The target is an RHS repeat domain-containing protein from Pseudomonas.

Target sequence: VTAYQYDDAGRLVAFFSGDDEPTSYEHDNGFVRVVRRGQAVWKYERNDQGDITRKTDPNGHVTDYSYNKYGQLTGVWYPDHNCHRLVWNERGQLTEEQLPNGGVKRYRYDDLGRQVAREDEYGALTQYQW

Starting nanobody, numbered sequentially along the chain: EVQLVESGGGLVQPGGSLRLSCAASRFGFSISYFYWVRQAPGKGLEWVSEINLNTGETKYPDSVKGRFTISRDNAKNTLYLQMNSLRPEDTAVYYCAATEPFLEFFEGFGPLYRGQGTLVTVSS

Predicted starting complex, target first:
Amino acid sequence: VTAYQYDDAGRLVAFFSGDDEPTSYEHDNGFVRVVRRGQAVWKYERNDQGDITRKTDPNGHVTDYSYNKYGQLTGVWYPDHNCHRLVWNERGQLTEEQLPNGGVKRYRYDDLGRQVAREDEYGALTQYQW
Amino acid sequence: EVQLVESGGGLVQPGGSLRLSCAASRFGFSISYFYWVRQAPGKGLEWVSEINLNTGETKYPDSVKGRFTISRDNAKNTLYLQMNSLRPEDTAVYYCAATEPFLEFFEGFGPLYRGQGTLVTVSS
Repeated sequence: VTAYQYDDAGRLVAFFSGDDEPTSYEHDNGFVRVVRRGQAVWKYERNDQGDITRKTDPNGHVTDYSYNKYGQLTGVWYPDHNCHRLVWNERGQLTEEQLPNGGVKRYRYDDLGRQVAREDEYGALTQYQW
Repeated sequence: EVQLVESGGGLVQPGGSLRLSCAASRFGFSISYFYWVRQAPGKGLEWVSEINLNTGETKYPDSVKGRFTISRDNAKNTLYLQMNSLRPEDTAVYYCAATEPFLEFFEGFGPLYRGQGTLVTVSS
């Protein structure tokens, strides 16, 4: 049996599954700051815009997130110190991901903002018609 | 903080079309995955579309693929669901919903934020 509890503002505060321990979500100033499941605790730090800047997992391992002045994600620093970087164009569209292993994924868009191509880290190209 | 308001529901005949709207109080990277989900009478929640607002990538389950299209008006903090070729089994309360990409969800069940919903009835 799956059940969800929401507060008066429509925010999820608990999730129940018949097979698993309940998950709870603690909100501060409108944003989730703590997720709990059993004894496991995830903690989240946020910037003034509410975007997550740091996640601490139940074992104390930290992932950090960086953003540019427009609020777009530019980097993820994993606990093993590998980095995932993201590059945005002037229209606010993601054009490139630099994966932790050194691979690069690329994306192209039409004038209406629809993705028309993606290239994976192995160079495989997928194209879309709109 | 995050508020979602759905509109555009109503009664339509089978084979008809309807466009739902969702006004959102805030878009941003931490709140950048948006969904339409639905709940038919006596049933659980079923997702029917997903959009990553940062990449534009969309996804649909097989039950609606080719008939439903999620989209966004970049200027207005508004999401849409275009529903074509509607069937009686599409009858449900439709919610727009948001989850954050970096929060830990062991099962991935349930959207983190949702509106109050808009009823779509498909009947002949």

All structures and binding outcomes here were predicted by computation, and none was measured.

Trial 1 changed the binder with S30N in CDR1 and E100Q in CDR3, and ranked worse than the start. Neither design could be placed reliably on the target, so no contacts explained the difference. Both changes were dropped.

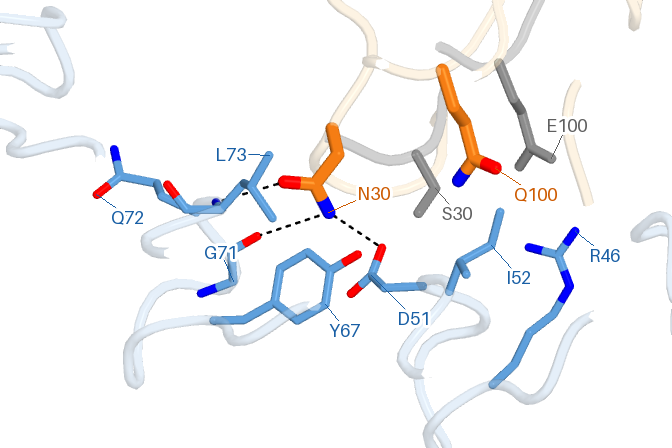
S30N and E100Q, with old side chains in gray, new ones in orange, and target residues including R46, D51 and I52 in blue. Throughout, dashed lines are the polar contacts of just the one model drawn; the text goes by what most predictions agree on, which may be fewer bonds.

Trial 2 made L103I and L112I in CDR3, and predicted affinity was far higher. The binder now had a well-defined position. Its I103 packed among target Y25, V32, Y44 and I52, while its I112 lay against target V32 and formed a backbone-to-backbone hydrogen bond with target L12. Isoleucine branches nearer the backbone than leucine and favors extended conformations, which may have suited this strand-rich surface. Neither change was tested alone, and both entered the best design so far.

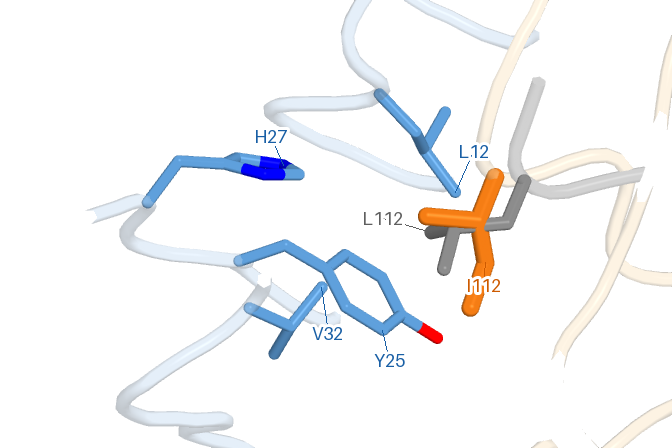
L112I beside target L12, Y25, H27 and V32.

In trial 3, F106Y and E107I in CDR3 lowered computed binding. Binder F106 had packed against target T23, R37 and W42, and binder E107 against target S17, close to the like-charged D20. Neither replacement kept a stable contact, and binder P111 stopped packing against target Y4. These losses apparently outweighed any relief from charge repulsion, and the pair was discarded.

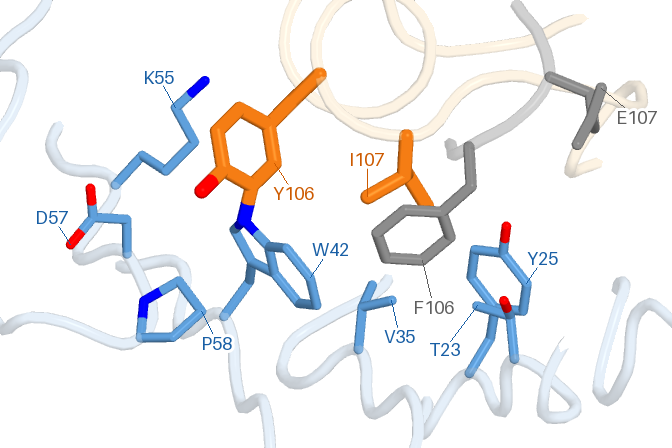
F106Y and E107I, with the old binder laid onto the new pose, and target residues including T23, Y25 and W42.

Trial 4 paired F29S in CDR1 with F109P in CDR3 and ranked about the same, so neither was kept. Serine traded the ring's packing against target L73 for a hydrogen bond to that residue's backbone. Proline, which has no amide hydrogen, lost the backbone hydrogen bond from binder position 109 to target Y4. The effects may have been small or may have cancelled.

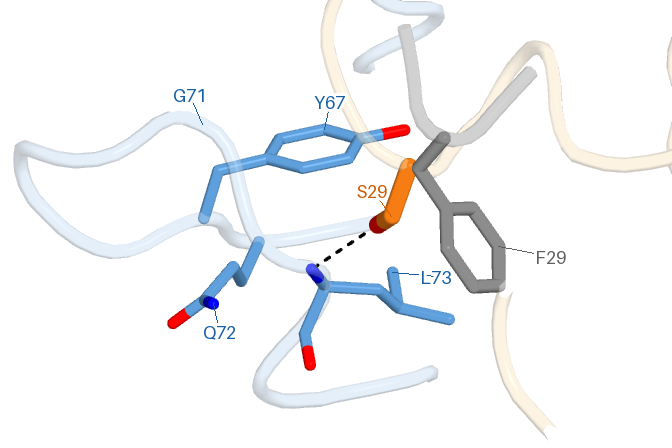
F29S near target Y67, G71, Q72 and L73.

With E104P and F106A in CDR3, trial 5 was less likely to bind, by the model. Binder P104 still met target Y25 and W42, but lacked glutamate's salt bridge to K55 and its backbone hydrogen bond to Y44. Binder A106 reached only target Y25. Neighboring binder residues gained hydrogen bonds, yet these seemed too little compensation, and the changes were left behind.

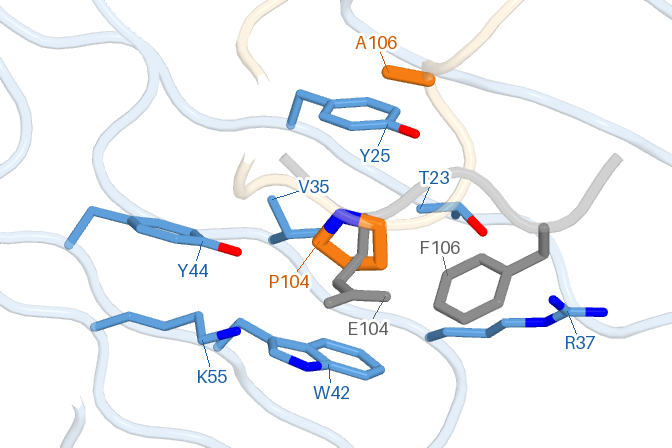
E104P and F106A with target residues including Y25, W42, Y44 and K55.

Trial 6 introduced E100S and E104T, and predicted affinity decreased sharply. The two binder glutamates had formed salt bridges with target R46 and K55, respectively, and without them the binder could no longer be placed with confidence. This suggested that the target's basic side chains needed acidic partners, though the share of each was unknown. Both glutamates stayed.

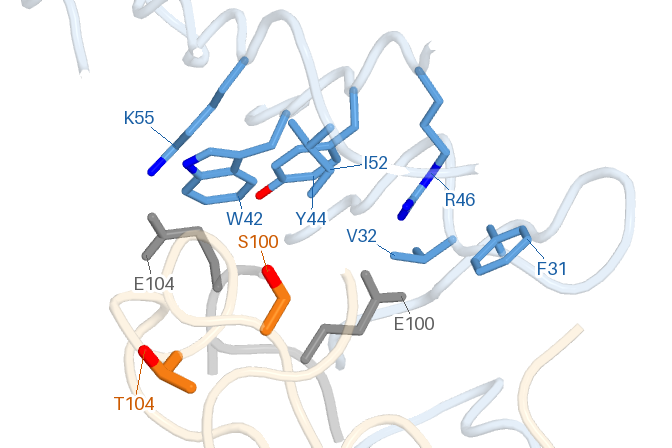
E100S and E104T with target residues including W42, Y44, R46 and K55.

Trial 7 brought F106G and P111F to CDR3, and computed binding went up. Binder G106 only grazed target R37, while binder F111 preserved proline's packing against target Y4 and its backbone hydrogen bond to Y6. The gains appeared elsewhere: binder F102 formed a backbone hydrogen bond to target Y44, and binder E104 packed against target V35 and made a salt bridge with R37. Binder F29 and I112 lost some packing. Glycine's flexibility may have let the loop settle, or the larger ring may have covered target Y4 better. Both changes joined the best design so far.

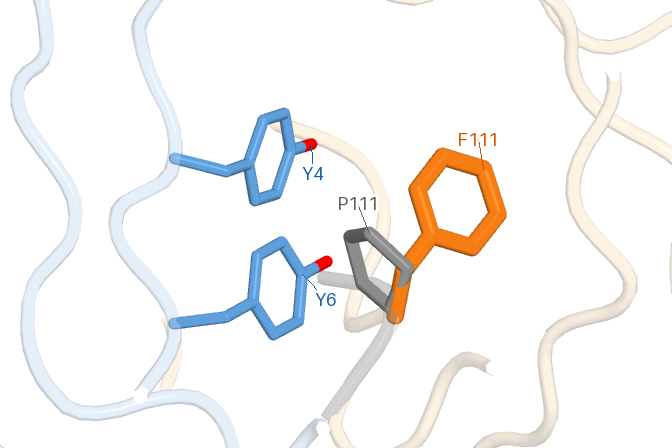
P111F beside target Y4 and Y6.

Trial 8, with F29R and F109R, ranked better. Binder F29 had only brushed target D51, whereas R29 formed a salt bridge with it and packed against target Q49, D51 and G71. Nearby, binder R26 gained contacts with target F31 and the Q49 backbone. Binder R109 kept the backbone hydrogen bond to target Y4, although binder E107 came close to target D20 again. Charge pairing plausibly helped, but neither arginine was isolated. Both were carried forward.

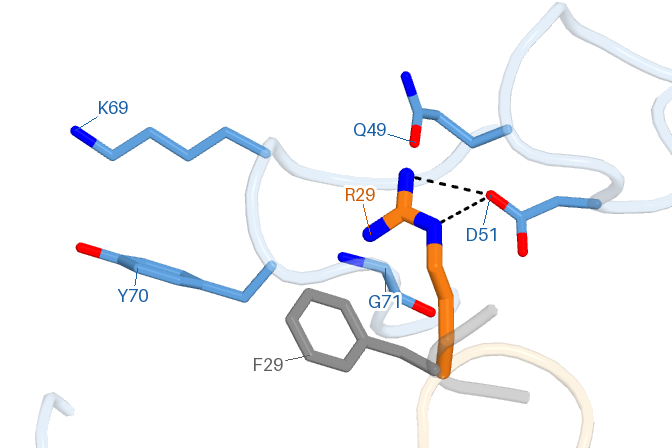
F29R near target Q49, D51, K69, Y70 and G71.

E107I and Y113Q made trial 9 far less likely to bind, by the model. Binder I107 removed the repulsion with target D20 but made little contact. Binder Y113 had rested lightly against target residues including H27, F31 and V32; glutamine instead bonded to the target backbone at A9 and G10 and packed against R11. Binder R26 and E104 lost packing, so the new bonds may have come at the expense of the wider fit. Neither change was adopted.

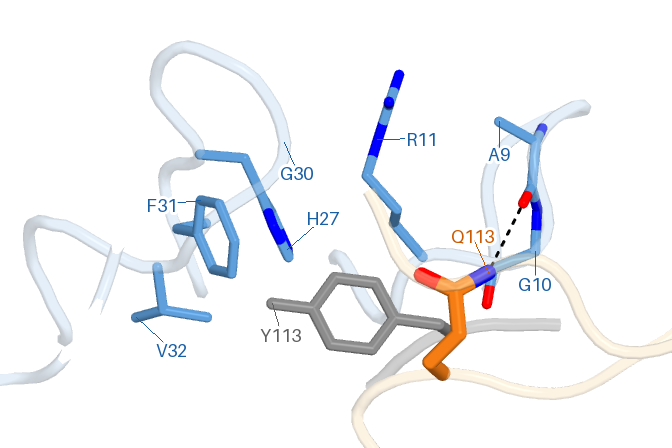
Y113Q with target residues including A9, G10, R11 and F31.

Trial 10 tested R29S and E100D, and predicted affinity was lower. Binder S29 made hydrogen bonds with target D51 and G71, and binder D100 packed against target I52, but the salt bridges to target D51 and R46 both disappeared. Aspartate is one carbon shorter than glutamate and probably could not reach the same partner. The best design so far stood.

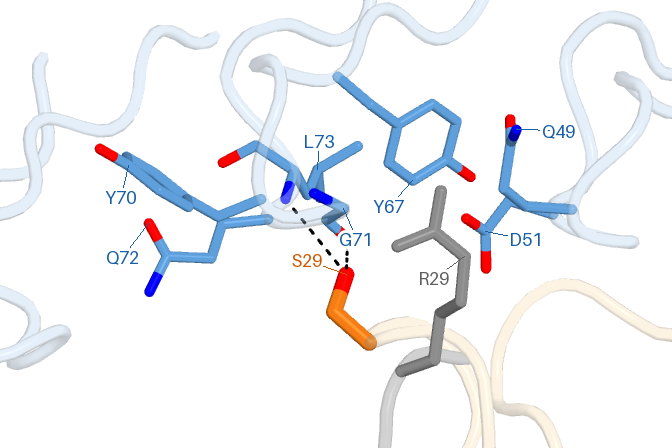
R29S with target residues including Q49, D51 and G71.

After R29L and the CDR3 change P101L in trial 11, computed binding went down. Binder L29 retained only the packing against target G71, and binder R26 lost its hold on target F31 and Q49. Binder L101, like the proline, merely skimmed target I52, so it seemed to offer nothing in return. The pair was set aside.

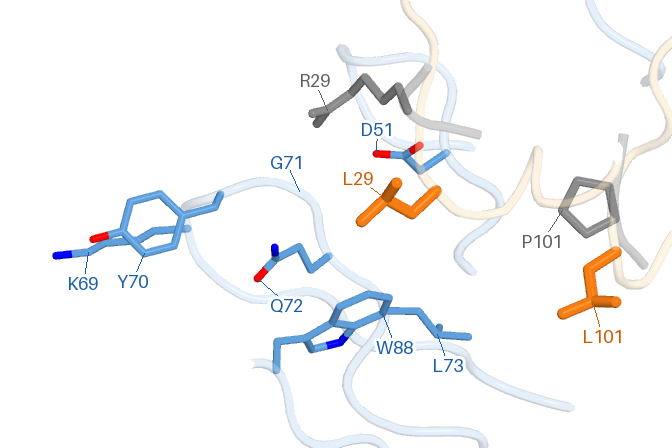
R29L and P101L with target residues including D51, G71 and L73.

Trial 12 combined I103F and G108L in CDR3 and ranked far worse. Where binder I103 had nestled among target Y25, V32, Y44 and I52, phenylalanine only glanced off Y44, and the flanking binder F102 and E104 each lost a backbone hydrogen bond. Binder L108 gained packing against target F15, where glycine had just brushed Y4. The ring was probably too bulky for its site, though losing glycine could also have strained the loop. Neither was kept.

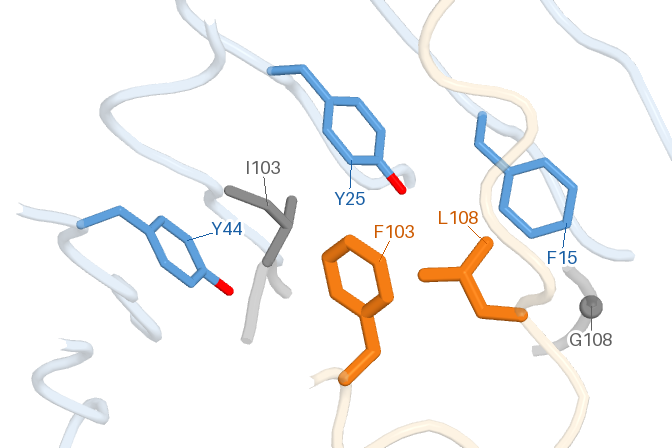
I103F and G108L, with the old binder laid onto the new pose, near target F15, Y25 and Y44.

In trial 13, R29F and the CDR3 change F102Y decreased predicted affinity. Binder Y102 reproduced phenylalanine's backbone hydrogen bonds to target Y44 and K55 and its packing against Y65 and L73. Binder F29 packed along target Y70, G71 and Q72 but could form no salt bridge with D51. The visible losses lay in CDR1, although a cost from the added hydroxyl could not be excluded. Both changes were dropped.

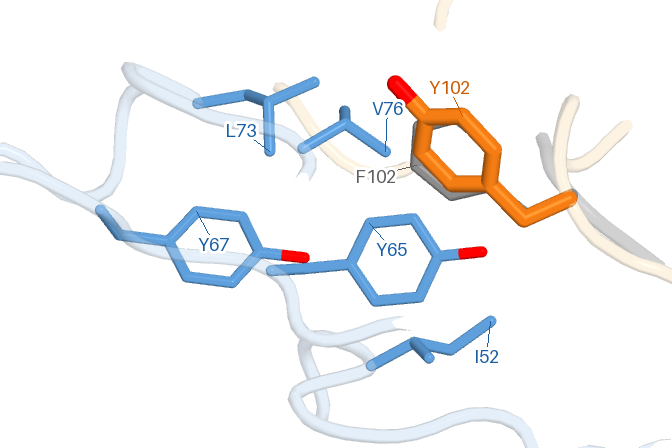
F102Y with target residues including Y65, Y67 and L73.

Trial 14 made F105Y and R109H in CDR3, and computed binding fell. Binder F105 had packed against target Y25 and made a backbone hydrogen bond to R37, while tyrosine touched both only faintly. Histidine preserved the backbone bond to target Y4. Looser contact at binder position 105 or less positive charge at 109 might have been responsible, and the pair was not retained.

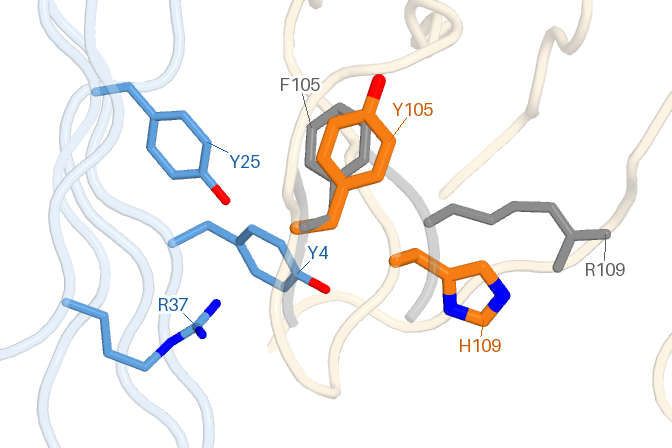
F105Y and R109H near target Y4, Y25 and R37.

With R29A and F105L, trial 15 left predicted affinity about level. Binder A29 lost the salt bridge to target D51, and binder L105 only grazed target F15, Y25 and R37. The contacts did not explain this tolerance, which cautioned against treating either R29 or F105 as essential. The best design so far remained in place.

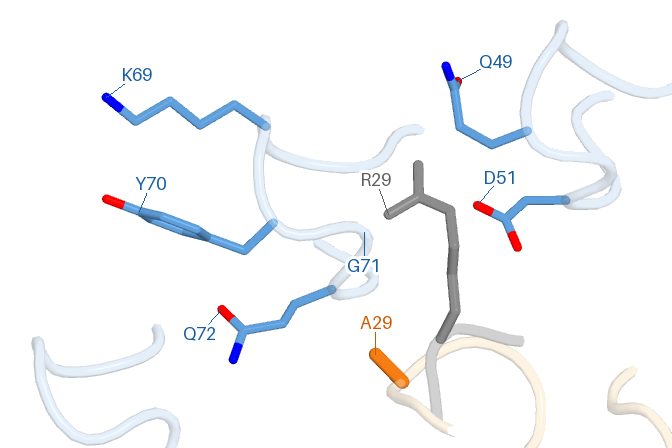
R29A with target residues including D51, G71 and Q72.

Trial 16 put R29K and S30E into CDR1 and ranked worse. Lysine kept the positive charge but packed only against target G71. Binder S30 had hydrogen-bonded to target D51, whereas glutamate placed a second negative charge beside it. Since alanine had been tolerated at position 29, this repulsion was a plausible cause. Neither change was carried on.

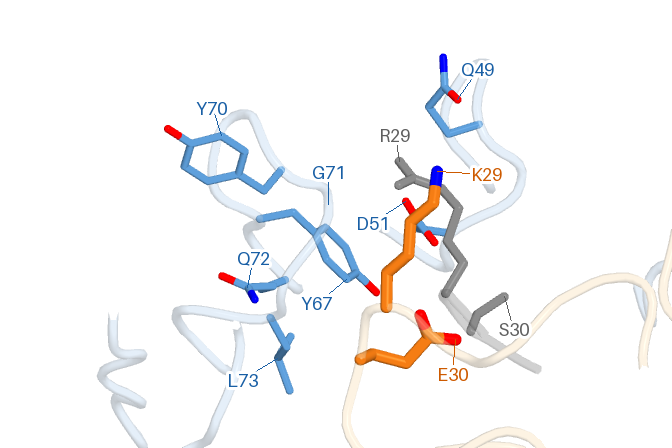
R29K and S30E with target residues including Q49, D51 and G71.

Trial 17 introduced E100W and E107F, and predicted affinity was far lower. Binder W100 packed against target F31, R46 and I52 but gave up the salt bridge to R46, while binder F107 scarcely reached target F15 and S17. Binder E1, F102 and E104 also lost contacts. Aromatic bulk appeared to be a poor substitute for these acids, and both changes were discarded.

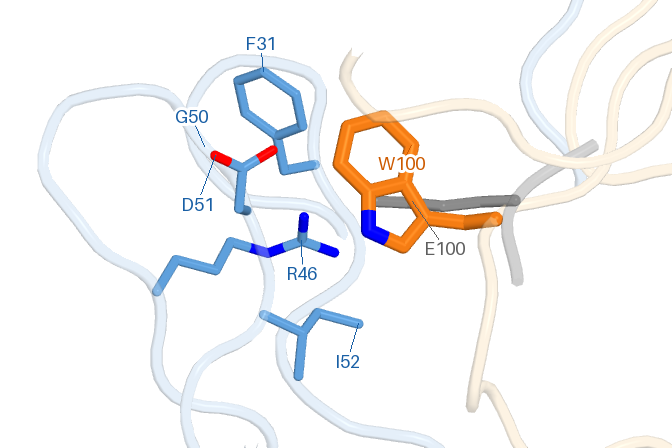
E100W with target residues including F31, R46 and I52.

The best design overall came from trial 8 and carried F29R, L103I, F106G, F109R, P111F and L112I. It ranked far better than the start and had a confidently predicted interface.

Final sequence: EVQLVESGGGLVQPGGSLRLSCAASRFGRSISYFYWVRQAPGKGLEWVSEINLNTGETKYPDSVKGRFTISRDNAKNTLYLQMNSLRPEDTAVYYCAATEPFIEFGEGRGFIYRGQGTLVTVSS

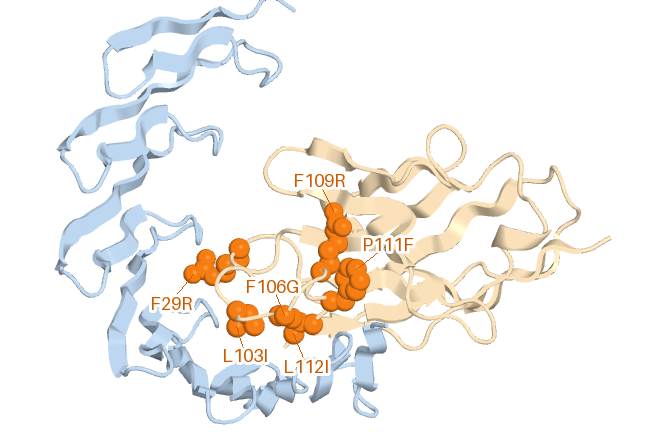
The final complex, with the target in pale blue, the binder in pale orange, and side chains that differ from the start as orange spheres.

Against this target, the predictions favored an interface carried mainly by CDR3. At its center, binder I103 supplied a compact, branched side chain for target Y25, V32, Y44 and I52, and binder F102 laid a ring against target Y65 and L73. Glutamates at binder positions 100 and 104 reached target R46 and R37. Glycine at 106 was favored together with phenylalanine at 111, and the backbone of binder residues 109, 111 and 112 bonded to target Y4, Y6 and L12. In CDR1, binder R29 and the small, polar S30 suited target D51, although alanine at 29 was tolerated alongside F105L.

The predictions disfavored designs with a large ring at binder position 103, an acid at 30, or a replacement for either central glutamate. Hydrophobic residues at 107 also appeared only in worse designs, despite removing a charge repulsion. Because every change was tested in a pair, these preferences for single positions remained inferences.